# A minibinder against a bacterial four helix bundle protein

A tryptophan on one helix is the landmark of this site on a bacterial four helix bundle protein. A 65-residue minibinder meets the site with strands and loops. Nothing is measured in a lab: structures and outcomes alike are computed predictions.

Target: MGYYKDLLAFKKGYELAMEIFSISKRFPAEEKYSLIDQIRRSSRSVCTNLVEAYRRRRYKDYFISKLNDCETENAETQVWLDFSNDCKYITQEEYNHLSSKNDEVGKLIWYMINNPQKFS

Starting binder: MKLLKKLTFKKYYVYVVATRDAEKMERYYEKLKKKYGKFTRLFRYPYRQILFPFVPKGVKFKVES

Folding the sequences together gives this model.
């Protein structure tokens, strides 16, 4: 039995959420209740949905349902990264870096969805 | 098509739509991309697809079932 902080998806998701928190501090103030709020919420929701999935992992339908929520929030985070880059709030280099980390989190979530028996 | 979430902003809505029917979703995506432009984004997973339509406020829009 592992602790949810030992999940690689959680570790990588948390690192990404903290990087997004840090970089979004420099986004324009007019985005405070729009893009900033949304990108922080979606990246953090990946982490919280992973905890929810982990706590009830012996219930396969619940586990998969919460991981589908993680996948959705992971995709939403990418949409906000795309928007952040197109609005020039982040550099192309920062976009590539954050997108790479977000893709890694997505692949880890996908692995968990496809291998639920390894976590029960 | 299943509507998972509707996000409300000052000038537009962002919808989150999912389906397991990839062929139906691809047709829907092309229709919406042509109508609403580049921010409409499709994510293709092995077991389902998730679409993010960006729809301006004041436009009549309903997620197809």
């Amino acid at each position: 039995m592992g602790y949810y902080k030992d999940l690689l998806a959680f570790k990588k998701g948390y690192e990404l959420a903290m990087e997004i928190f840090s970089i979004s501090k420099r986004f324009p103030a007019e985005e405070k209740y729009s893009l900033i709020d949304q990108i922080r919420r979606s990246s953090r929701s990946v982490c919280t949905n992973l905890v929810e999935a982990y706590r009830r992992r012996r219930y396969k339908d619940y586990f998969i349902s919460k991981l589908n929520d993680c996948e959705t929030e992971n995709a939403e985070t990418q949409v906000w990264l795309d928007f952040s880059n197109d609005c020039k709030y982040i550099t192309q280099e920062e976009y590539n870096h954050l997108s790479s980390k977000n893709d890694e989190v997505g692949k880890l979530i996908w692995y968990m969805i496809n291998n639920p028996q390894k976590f029960s | 098509m299943k509507l998972l979430k509707k996000l409300t902003f000052k000038k537009y809505y962002v919808y989150v739509v999912a389906t397991r029917d990839a062929e139906k979703m691809e047709r829907y995506y092309e229709k919406l991309k042509k109508k609403y432009g580049k921010f409409t984004r499709l994510f293709r997973y092995p077991y389902r697809q998730i679409l993010f339509p960006f729809v301006p406020k004041g436009v009549k829009f309903k997620v197809e079932s």

Each step edits the incumbent, meaning the best design so far, and is compared with it.

## The strands along the target's helix

Step 1. The R48N form is predicted to perform worse than the incumbent. From strand 4, the binder's R48 forms a salt bridge with target E71 and hydrogen bonds to T72 and the N68 backbone. The variant cannot be placed reliably, but short, neutral asparagine probably cannot span these partners.

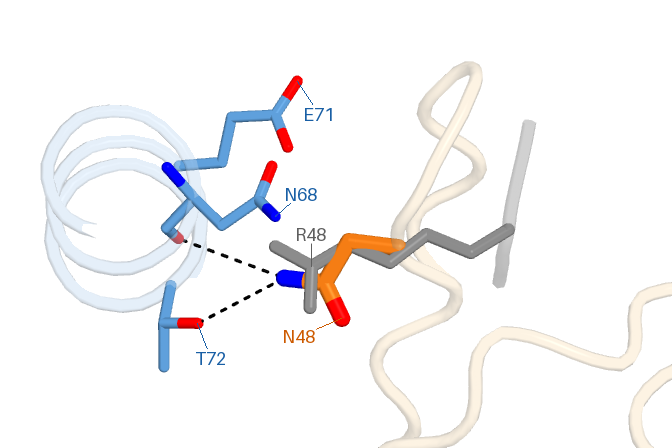
R48N beside target N68, E71 and T72, with the old side chain gray, the new one orange and target residues blue. In every panel, a dashed line is a polar contact in that particular model; some don't hold up in repeat predictions, and the text doesn't count them.

Step 2. Relative to the incumbent, F52R/F54M greatly weakens the predicted association. The binder's F52 (strand 4) covers target A75, E76 and V79, while F54 (strand 5) meets V79 and the landmark W80. The new arrangement is uncertain; trading rings for flexible chains, one charged, may leave this greasy patch poorly covered.

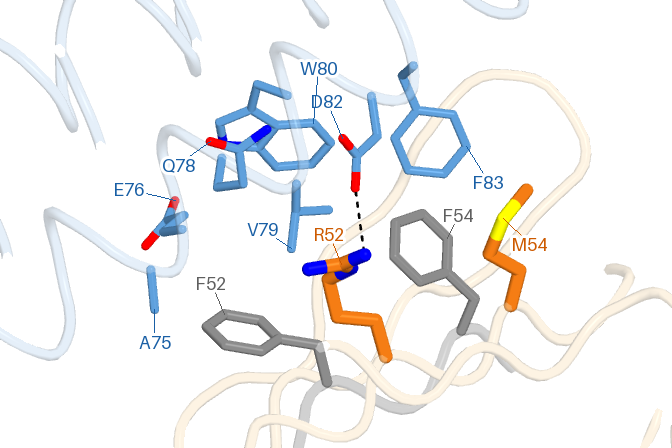
F52R/F54M near target A75, E76, V79 and W80.

Step 3. R41Y/F43Q/F52L strongly disfavors binding in the model. On strand 3, the binder's R41 pairs with target D82 and touches V79, and F43 lies over A75, Q78 and V79. All three edited positions border V79, but with no dependable structure, none can be singled out.

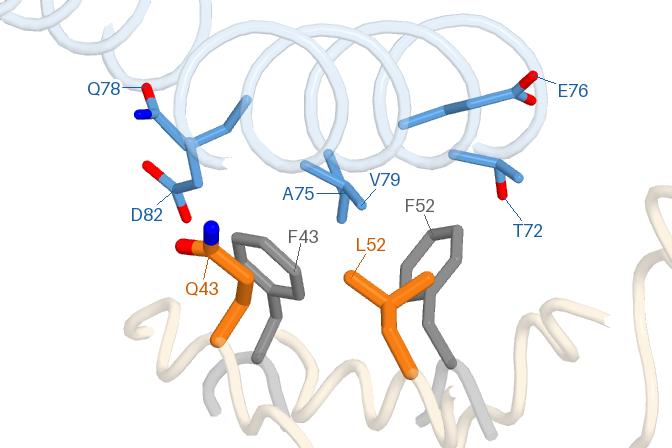
F43Q and F52L near target A75, E76, Q78 and V79.

Step 4. The verdict on F52I is poorer predicted binding. Isoleucine keeps the position hydrophobic, yet the complex is unresolved. A flat ring may cover target A75, E76 and V79 better than a branched chain can.

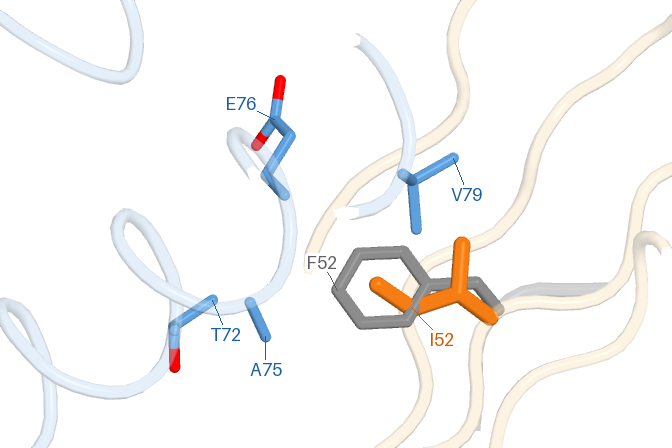
F52I beside target A75, E76 and V79.

Step 5. With R41E, the computed interface is likely worse than the incumbent's. The binder's salt bridge partner for target D82 becomes another acid. Repulsion is a reasonable explanation, though no trustworthy pose confirms it.

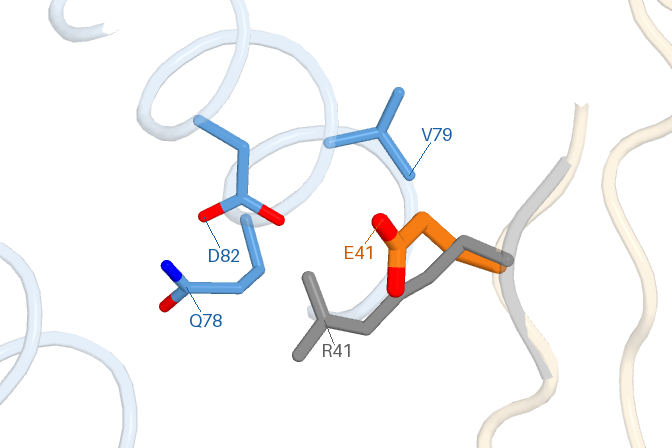
R41E beside target Q78, V79 and D82.

Step 6. When I50V is modeled, the complex is destabilized. The binder's I50, on strand 4, rests against target T72. Valine is one carbon smaller and may fall short, but its placement is unclear.

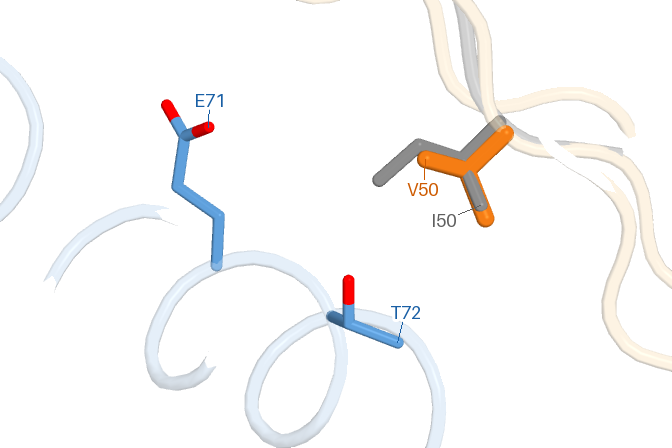
I50V beside target E71 and T72.

Step 7. Against the target, F39L/F43Y is expected to do worse than the incumbent. The binder's loop residue F39 leans on target F83 and D86, and leucine removes its ring. Tyrosine adds a hydroxyl to the ring over target A75, Q78 and V79. Either could be responsible, and the variant's contacts are unknown.

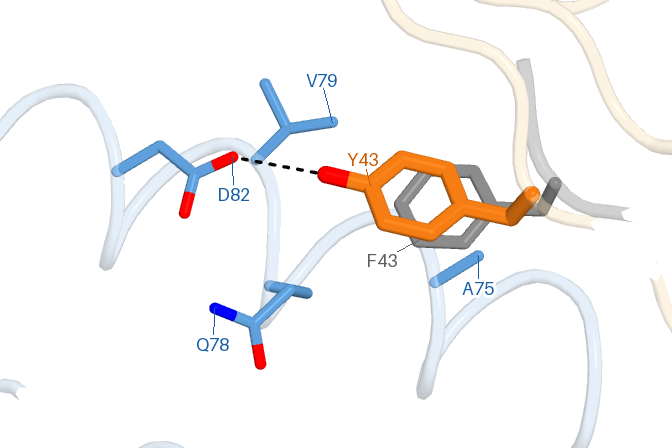
F43Y near target A75, Q78, V79 and D82.

## The tryptophan patch and the binder's edges

Step 8. F9W strengthens the predicted association and is carried forward. On strand 1, the binder's F9 touches target S34, Q38 and W80. Tryptophan keeps W80, reaches L35, F83 and C87, and hydrogen bonds to E31. Binder K10 also gains salt bridges with target E30 and E31, while F39 loses target D86. Wider nonpolar coverage and the new polar links plausibly account for the gain.

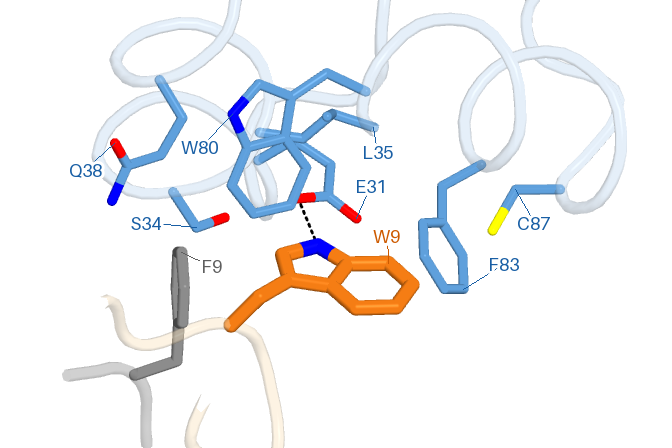
F9W among target E31, S34, L35, Q38, W80, F83 and C87.

Step 9. Y45W, on strand 3, is predicted to disfavor binding heavily. The binder's Y45 lies against target E71. The bulkier ring may not fit, but without a credible pose the contacts do not explain so large a loss.

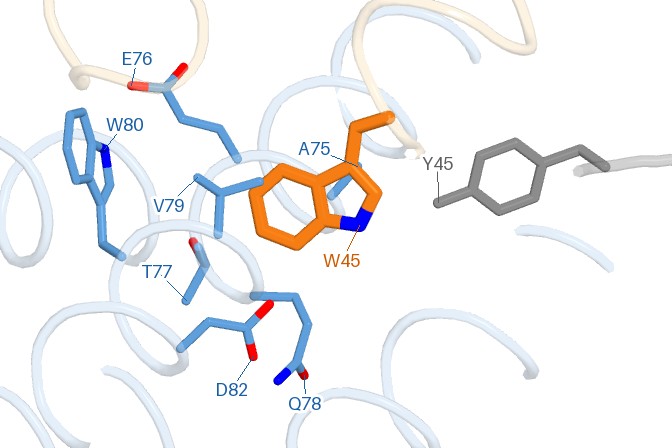
Y45W laid onto the earlier design's pose, with target A75, Q78 and V79 among the residues drawn.

Step 10. For F43Y/P46Y, the outlook is much poorer predicted binding. The binder's P46 sits in a loop against target W110, and replacing it may loosen that loop. The structure is uncertain. F43Y has now appeared in two losing pairs, though never alone.

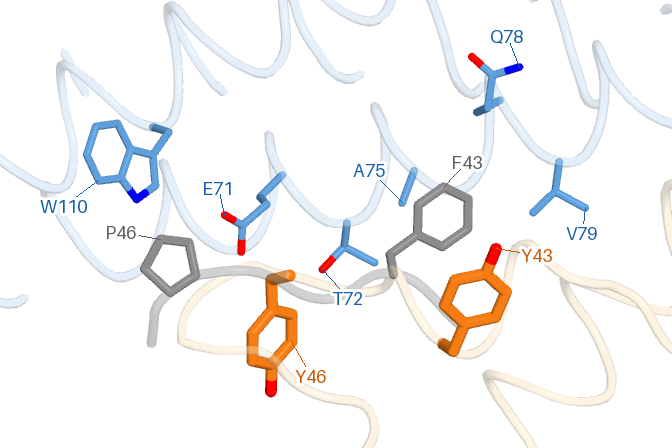
F43Y/P46Y laid onto the earlier design's pose, near target A75, Q78, V79 and W110.

Step 11. The modeled interface for F39A/F43H/Y45A is likely far worse than the incumbent's. The alanines strip the binder's rings from target F83 and E71, and histidine puts a smaller, polar ring over V79. No clear binding mode emerges, possibly because so much nonpolar surface goes at once.

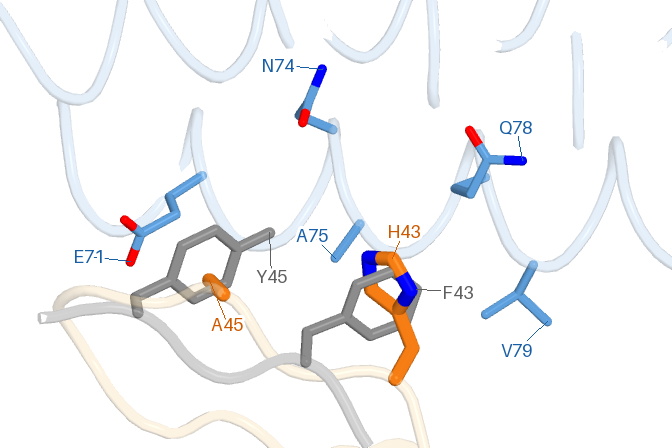
F43H and Y45A laid onto the earlier design's pose, near target E71, A75, Q78 and V79.

## Around target D82 and F83

Step 12. Modeling R41H/Y47N greatly stabilizes the complex, and both edits are kept. In the incumbent, the binder's R41 makes only its salt bridge to target D82. Histidine hydrogen bonds to D82 and also nestles against V79 and F83. Binder loop position 47 trades contact with target I113 and a hydrogen bond to N114 for contact with W110. The edits share the credit.

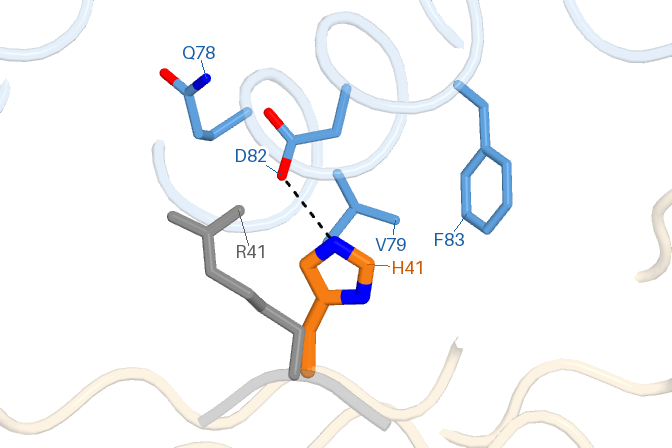
R41H beside target Q78, V79, D82 and F83.

Step 13. The H41A form performs far worse than the incumbent in the prediction. Alanine loses target D82 and F83 and only grazes V79. This suggests that the position needs both nonpolar contact and a hydrogen bond donor for D82, consistent with the earlier cost of glutamate.

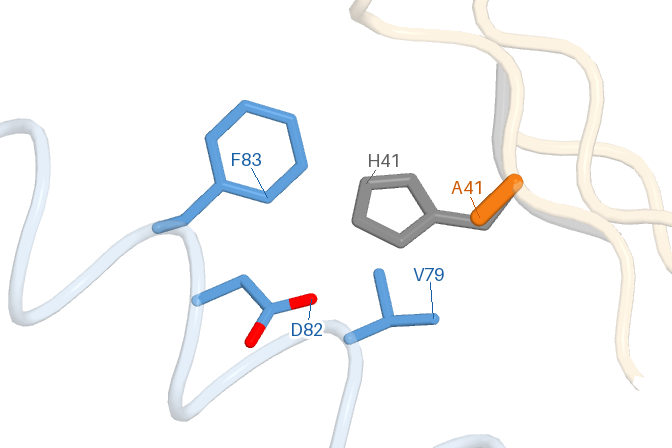
H41A beside target V79, D82 and F83.

Step 14. W9F/K11G/F39W tightens the predicted association, and this design becomes the incumbent. The binder's restored F9 keeps target S34, L35, W80 and F83 but gives up C87 and the E31 hydrogen bond. Binder loop position 11 has no steady contact before or after. W39 holds target F83 and regains D86.

Elsewhere, binder L4 picks up target T72 and F54 picks up W80, while K10 loses E30. No edit is isolated, but tryptophan at position 9 appears dispensable in this combination.

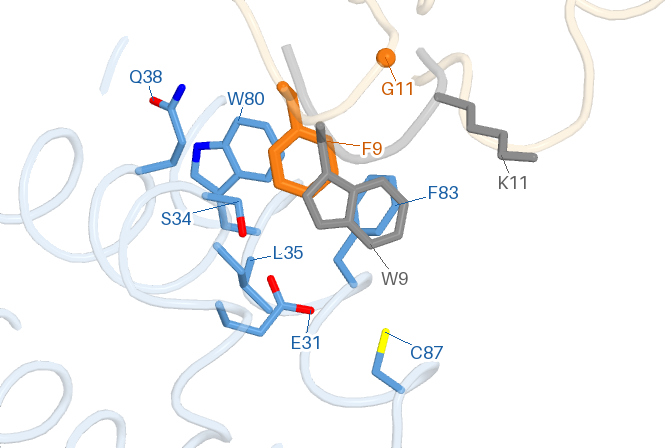
W9F and K11G, with target E31, S34, L35, W80 and F83 drawn.

## The charged rim

Step 15. K10I, in a binder loop, sharply disfavors predicted binding. Isoleucine cannot replace the lysine's salt bridge to target E31. The variant's position is unresolved, but that charge pair may anchor this end of the interface.

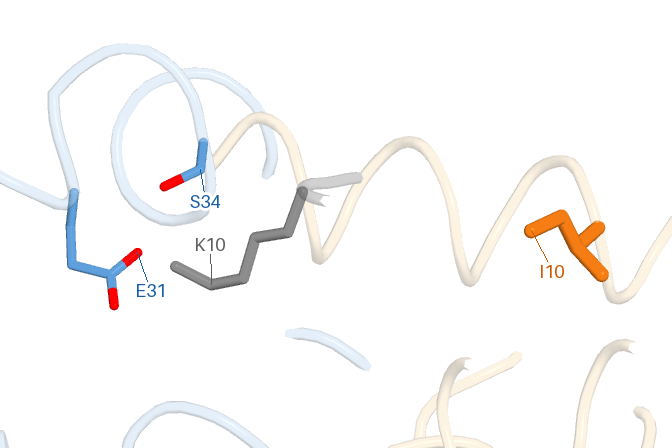
K10I laid onto the earlier design's pose, beside target E31 and S34.

Step 16. L7R/Y45K/P46E comes down to poorer predicted binding. On strand 1, the binder's L7 touches target E76. Arginine adds salt bridges with E73 and E76 but presses against the target's own positively charged R41. Binder K45 and E46 still touch target E71 and W110, respectively.

Binder I50 gains target E71, L4 loses T72, and K5 moves away from both E73 and target R41. The new charge pairs may therefore partly displace an old one, although the cost cannot be assigned to one edit.

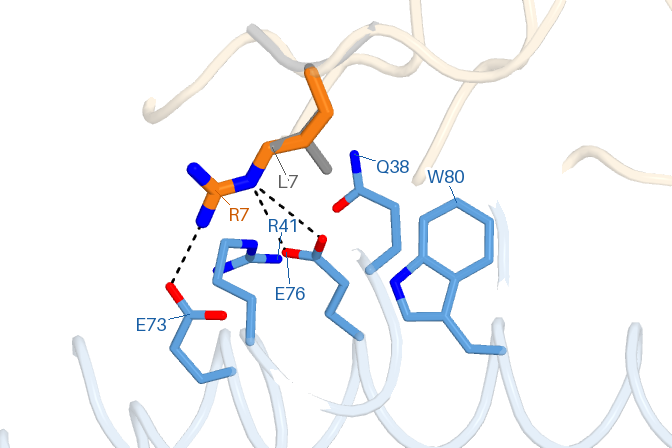
L7R near target Q38, R41, E73, E76 and W80.

Step 17. With N47M/R48Y, the computed interface is likely far below the incumbent's. The binder's N47 by now only brushes target I113, and methionine finds no steady partner. Y48 keeps the N68 contacts and hydrogen bonds to E71, but the salt bridge and the T72 hydrogen bond disappear. Binder Y45 gains a hydrogen bond to the target's E71 backbone, and L4 loses T72. Losing arginine is the plausible cost, as with R48N, though N47M may contribute.

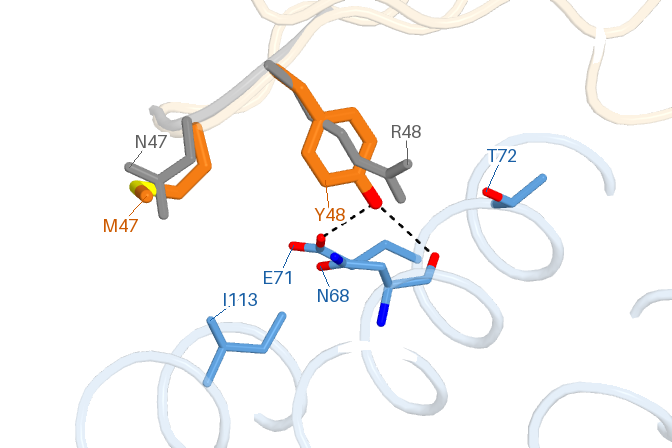
N47M/R48Y near target N68, E71, T72 and I113.

## The resulting complex

The best design comes from step 14 and differs from the start by K11G/F39W/R41H/Y47N. It is predicted to bind far better than the start, with a confidently modeled interface.

Final binder: MKLLKKLTFKGYYVYVVATRDAEKMERYYEKLKKKYGKWTHLFRYPNRQILFPFVPKGVKFKVES

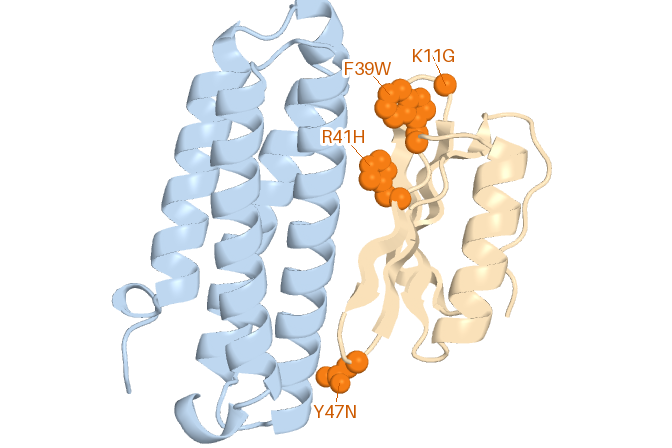
The final complex, with the target pale blue, the binder pale orange and side chains that differ from the start as orange spheres.

## What this target wants

The predictions favor aromatic cover over the target's A75, V79, W80 and F83. The binder supplies it with phenylalanines at 43, 52 and 54, phenylalanine or tryptophan at 9, and tryptophan at 39. The need for a ring is best supported at 52, where it is tested alone. At binder position 41, the predictions favor histidine, which touches target V79 and hydrogen bonds to D82.

Around this core, they favor binder R48 for target N68, E71 and T72, and binder K10 for target E31. The binder's I50 and Y45 are worth keeping, as is P46 against target W110, on weaker evidence.

The changes to avoid are removing those positive charges, putting an acid or alanine opposite D82, shrinking I50, and enlarging Y45 to tryptophan. An added positive charge beside the target's R41 also calls for caution, even when it forms salt bridges.